A minibinder for a DUF3775 domain-containing protein

The target is a DUF3775 domain-containing protein from Pseudomonadota.

Target sequence: MITVNLDTISRLMDLARTFHAKEQVVIPQEPNSPSDDWALQALADHDDDEYYAEFESIIDDLEPDQQQEVVALMWLGRGDGTLEEWDDLLKQAGEQWNTRTADYLIAHPFLAEYLREGLDLQGYGEE

Starting binder sequence: SNPGLEIVLAPILKRVRKFFELQAPAPEKFVEAYKSDYIEYLNIIFEKNNVPKEEQEEVISKFLEGFEEIRKLFQ

All structures and binding effects described here are computed rather than measured.

The R15F/Y34I variant is predicted to bind far less strongly than the starting design, the first running best. In the binder's first helix, phenylalanine 15 lies against target F19 and A107 but cannot keep arginine's salt bridge to target E23. In the second helix, isoleucine 34 still touches target H108 but lacks the hydroxyl that bonded to the target's A107 backbone. Either loss could contribute.

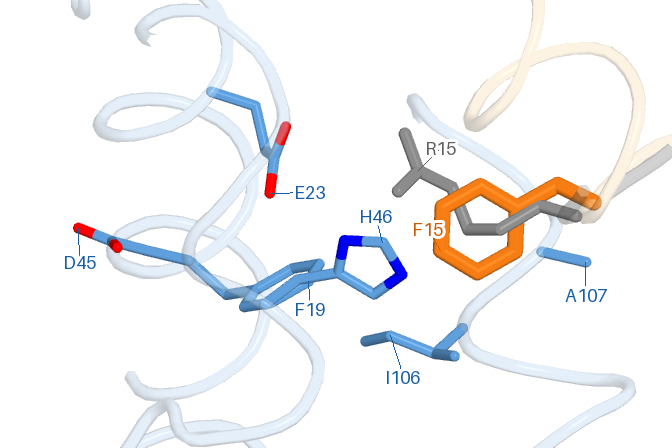
R15F near target F19, E23 and A107, with the old side chain gray, the new one orange and target residues blue. Throughout, dashed lines are the polar contacts of just the one model drawn; the text counts only contacts that most of the models share.

P11H/L22I is predicted to bind more tightly than the running best. Both replacements lie in the first helix. Proline 11 only grazes target E23, whereas histidine hydrogen-bonds to it and to the target's L43 backbone, and rests against target H46. Isoleucine 22 keeps leucine's contacts with target R100, D103 and Y104 and adds a hydrogen bond from its backbone to target N98. The gain may come from either site, and both replacements are carried forward.

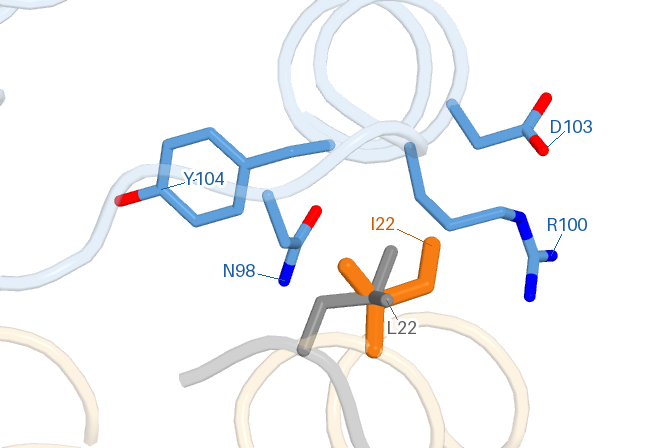
L22I with target N98, R100, D103 and Y104.

All told, Y34E/I45K is predicted to bind much more weakly than the running best. Glutamate 34 forms a salt bridge with target R78 and hydrogen bonds with target Y104 and H108, but gives up tyrosine's hold on target A107. Position 45, further along the second helix, goes from marginal contact to no steady contact, and the binder shifts on the target. The new polar bonds apparently do not make up for what is lost.

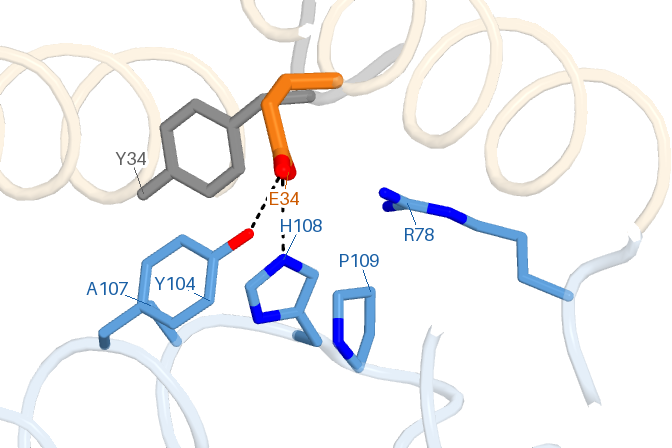
Y34E with target R78, Y104, A107 and H108.

Predicted affinity following R15H/K18Y decreases relative to the running best. Histidine 15 touches target F19 and A107 without bridging to target E23. Tyrosine 18, a turn further on, removes a positive charge near target R100, but also loses lysine's salt bridge to target D47 and its contact with target D103. Binder K14 and E21 pick up salt bridges, yet these do not appear to compensate.

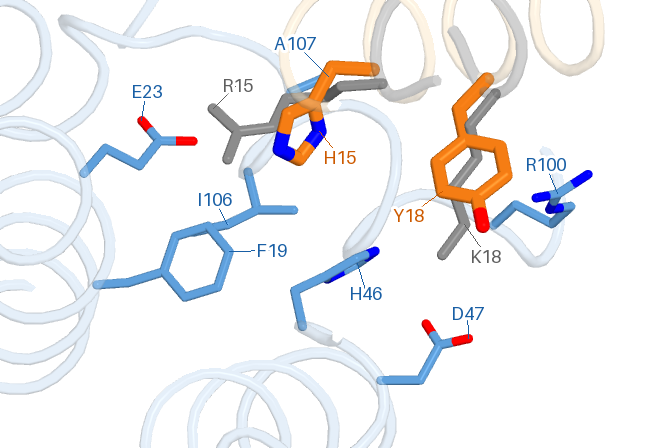
R15H/K18Y with target F19, E23, D47, R100 and A107.

Binding after V8Q/A33F is predicted to fall sharply. Valine 8, in the first helix, sits against the target's hydrophobic I27 and L43; glutamine leaves them and bonds to the target's E23 backbone, while binder H11 loses its hold on that residue. Phenylalanine 33, in the second helix, keeps alanine's contact with target R78 and reaches target D80. Lost nonpolar packing or added bulk among charged residues could explain the drop.

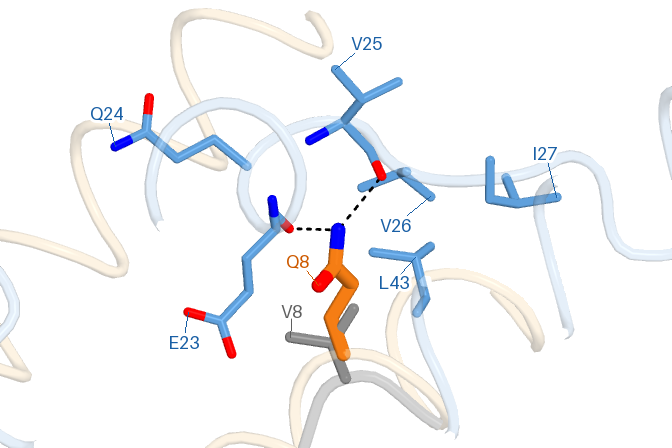
V8Q with target E23, I27 and L43.

F19V/Y34R weakens predicted affinity. Valine 19, in the first helix, touches the same target residues as phenylalanine, Y104 and H108, though with a smaller surface. Arginine 34 leaves target A107 and H108 and only brushes target R78, which carries the same charge. The binder thus loses aromatic rings on both helices around target H108, a plausible cost.

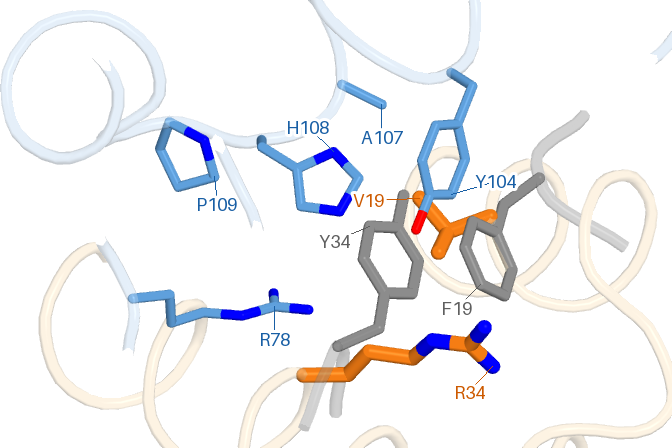
F19V/Y34R with target R78, Y104, A107 and H108.

The Y34A/Y38W variant is expected to bind less strongly than the running best. Tryptophan 38, in the second helix, reproduces tyrosine's hydrogen bond to the target's A107 backbone and its contact with target P109. Alanine 34 is too short to reach target A107 or H108. The contacts point to position 34, although a cost from the larger ring at 38 cannot be excluded.

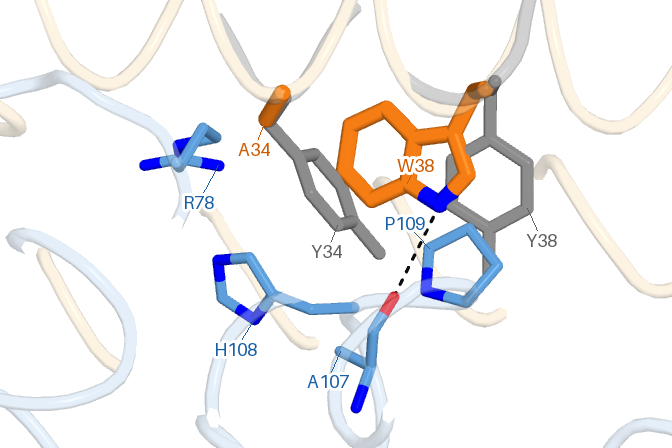
Y34A/Y38W with target R78, A107, H108 and P109.

K18L/F19H is indistinguishable from the running best in predicted binding. Leucine 18 sheds both the attraction to target D47 and the repulsion from target R100, effects that may offset each other. Histidine 19 keeps a flat ring against target Y104 but loses target H108. The binder seems able to spare these contacts, and the running best stays.

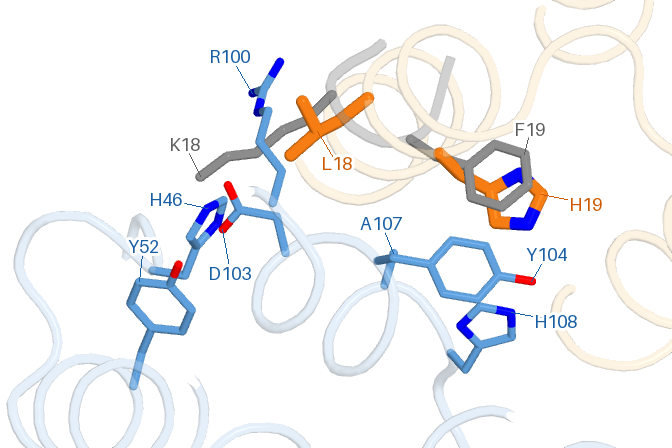
K18L/F19H with target R100, D103, Y104 and H108.

Overall, N2H/D37W is predicted to bind far more weakly, and the model cannot place it reliably on the target. Asparagine 2, in the binder's opening loop, has almost no contact to lose. Aspartate 37, in the second helix, hydrogen-bonds to target Y114, pairs with target R78 and lies against target P109 and F110. Tryptophan may be too bulky and nonpolar for that site, but without a dependable pose this remains an inference.

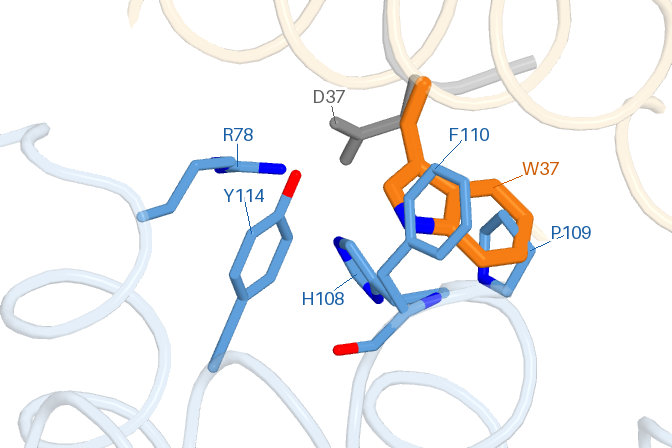
D37W, overlaid on the earlier design's pose, with target R78, P109, F110 and Y114.

With K18A/F30Q, predicted affinity increases over the running best. Alanine 18 removes the charge near target R100, along with the bridge to target D47, and binder E21 now pairs with that arginine. At position 30, in the second helix, phenylalanine touches target W75, D80, Q92 and Q96; glutamine keeps the W75 contact and hydrogen-bonds to Q96. An amide may suit this largely polar patch, though the two effects cannot be separated. Both replacements are carried forward.

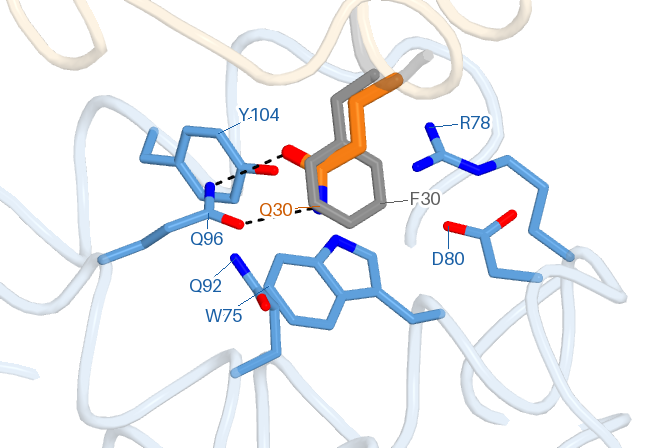
F30Q with target W75, D80, Q92 and Q96.

Binding after I44M/K48R is predicted to be essentially unchanged. Both positions lie late in the second helix. Methionine 44 covers target F110 as isoleucine does, one hydrophobic side chain standing in for another. Arginine 48 loses lysine's hydrogen bond to target Q24, which suggests that this bond contributes little. Neither replacement is kept.

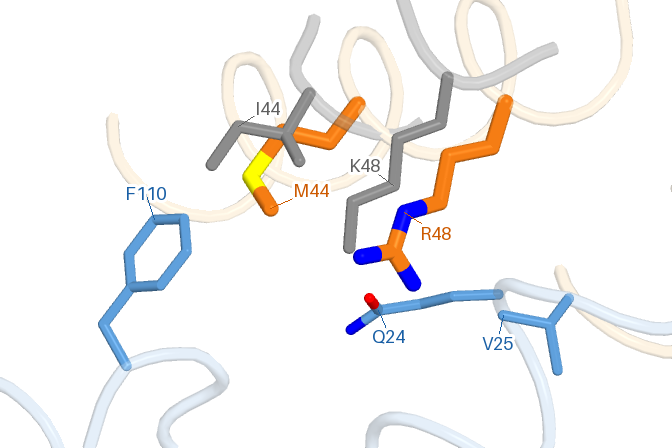
I44M/K48R with target Q24, V25 and F110.

I22N/D37V greatly weakens predicted affinity and leaves no trustworthy model of the complex. Asparagine puts a short polar group where isoleucine lies against target R100, D103 and Y104. Valine cannot accept the hydrogen bond that aspartate 37 takes from target Y114. Since both a large and a small hydrophobic residue at 37 accompany a lost pose, the carboxylate may matter more than size, although position 22 could also be responsible here.

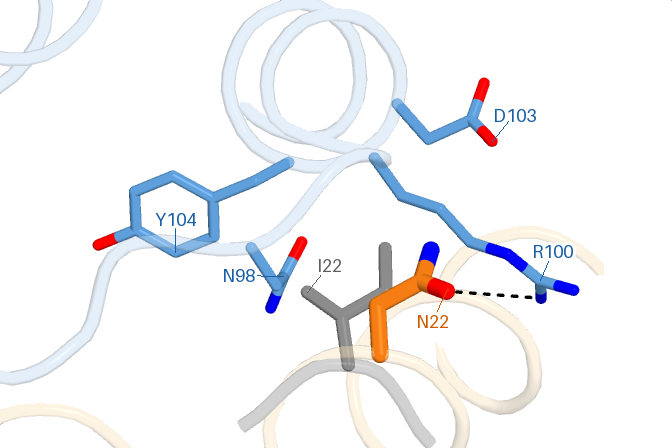
I22N with target N98, R100, D103 and Y104.

The R15S/E21T variant is predicted to bind about as strongly as the running best, which is retained. Serine 15 still touches target A107 but loses target F19 and the salt bridge to target E23. Threonine 21, in the first helix, gives up the bridge to target R100. Neither ion pair therefore looks essential, and the earlier losses with rings at 15 may reflect their bulk or the accompanying replacements.

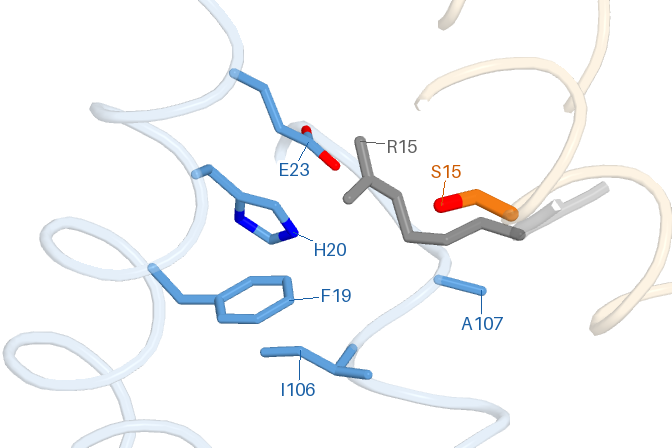
R15S with target F19, E23 and A107.

E40P/Y41W is expected to bind more loosely than the running best. Tryptophan 41 keeps tyrosine's packing against target E23, Q24, P109 and F110, but not its hydrogen bonds to target E23 and the target's H20 backbone. Proline 40 still touches target F110, yet it lacks a backbone NH and may strain the second helix. Either the missing hydroxyl or the proline could account for the decline.

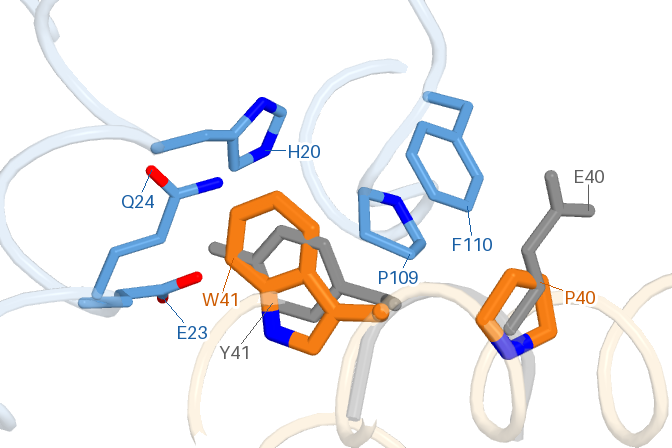
E40P/Y41W with target H20, E23, Q24, P109 and F110.

On balance, Q23T/N49I is expected to bind no differently from the running best. Threonine 23, in the loop between the binder's helices, keeps contact with target Y104 but loses glutamine's hydrogen bonds to target Q96. At the end of the second helix, isoleucine 49 trades bonds to the target's Q24 and V26 backbone for packing against target I27 and Q29, with its own backbone bonding to the latter. Gains and losses may cancel, and neither replacement is kept.

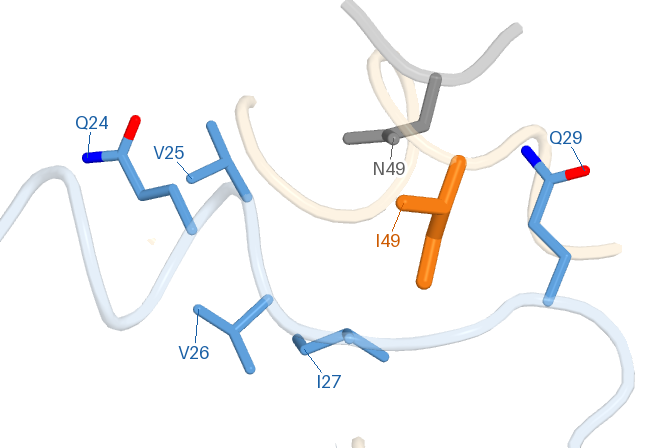
N49I with target Q24, V26, I27 and Q29.

Predicted affinity following Y34S/Y41R decreases steeply against the running best. Serine 34 has a hydroxyl but lacks the reach to bring it to target A107. Arginine 41 gains a salt bridge to target E23 while losing the bond to target H20 and the packing against target Q24 and F110. The binder shifts, suggesting that the two tyrosines help fix its position.

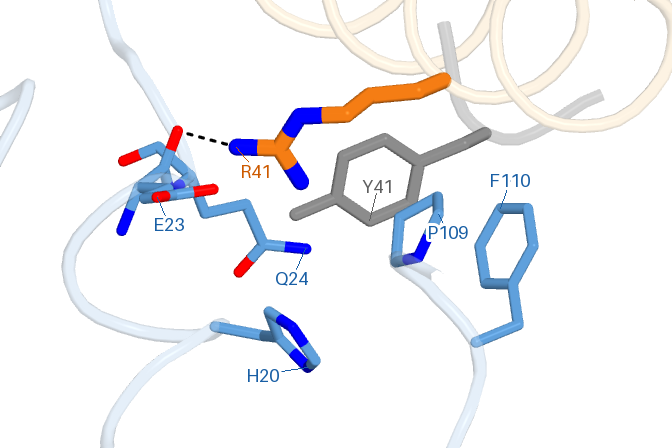
Y34S/Y41R with target H20, E23, Q24, P109 and F110.

Binding after N2M/Y34R is predicted to be greatly reduced. Position 2 hardly engages the target as either asparagine or methionine. Arginine 34 hydrogen-bonds to target H108, but it loses target A107 and brings a positive charge close to target R78, while binder F19 slips off target H108. Position 34 is the likelier cause, in keeping with every other variant that removes this tyrosine.

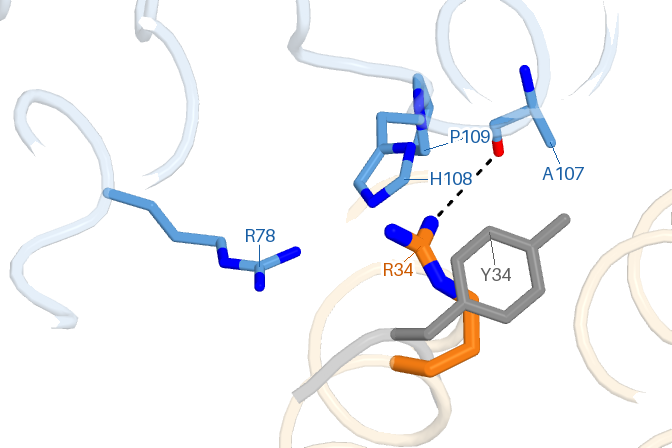
Y34R with target R78, A107, H108 and P109.

The best design overall carries P11H/K18A/L22I/F30Q. It is predicted to bind far more strongly than the starting design, with a confidently modelled interface.

Final binder sequence: SNPGLEIVLAHILKRVRAFFEIQAPAPEKQVEAYKSDYIEYLNIIFEKNNVPKEEQEEVISKFLEGFEEIRKLFQ

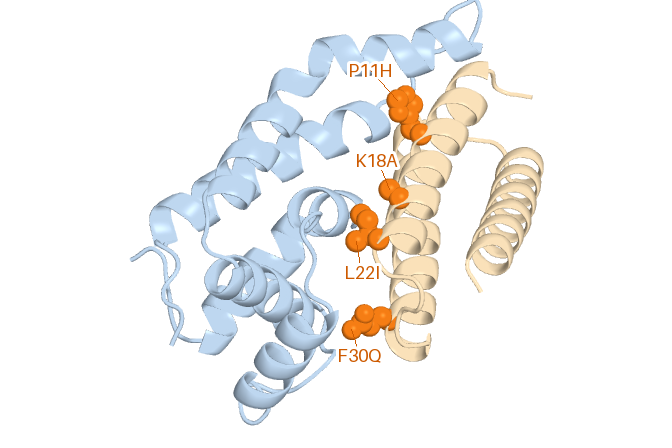
The final complex, with the target pale blue, the binder pale orange and side chains that differ from the start as orange spheres.

The predictions favor a binder whose second helix grips the target from A107 to Y114. They point to tyrosine at binder position 34, bonding to the target's A107 backbone and lying against target H108; aspartate at 37, bonding to target Y114; and tyrosine at 41, linking target H20 and E23 with P109 and F110. Binder Y38 adds another bond to the A107 backbone, and a hydrophobic side chain at 44 covers target F110. Because replacements come in pairs, these individual roles are inferred, with position 34 the best supported.

Around this core, the predictions favor a ring at binder position 19 and isoleucine at 22 against target Y104, a small neutral residue at 18 near target R100, and glutamine at 30 beside target W75 and Q96. Histidine 11 arrives with an improvement but keeps no steady contact in the final model, so its role is uncertain. Binder positions 21, 23, 48 and 49 appear tolerant, and 15 accepts serine.

The predictions argue against replacing Y34 or Y41, even to gain a salt bridge, and against hydrophobic residues at 37. More tentatively, they disfavor rings at binder positions 15 and 33, polar residues at 8 and 22, and proline within the second helix.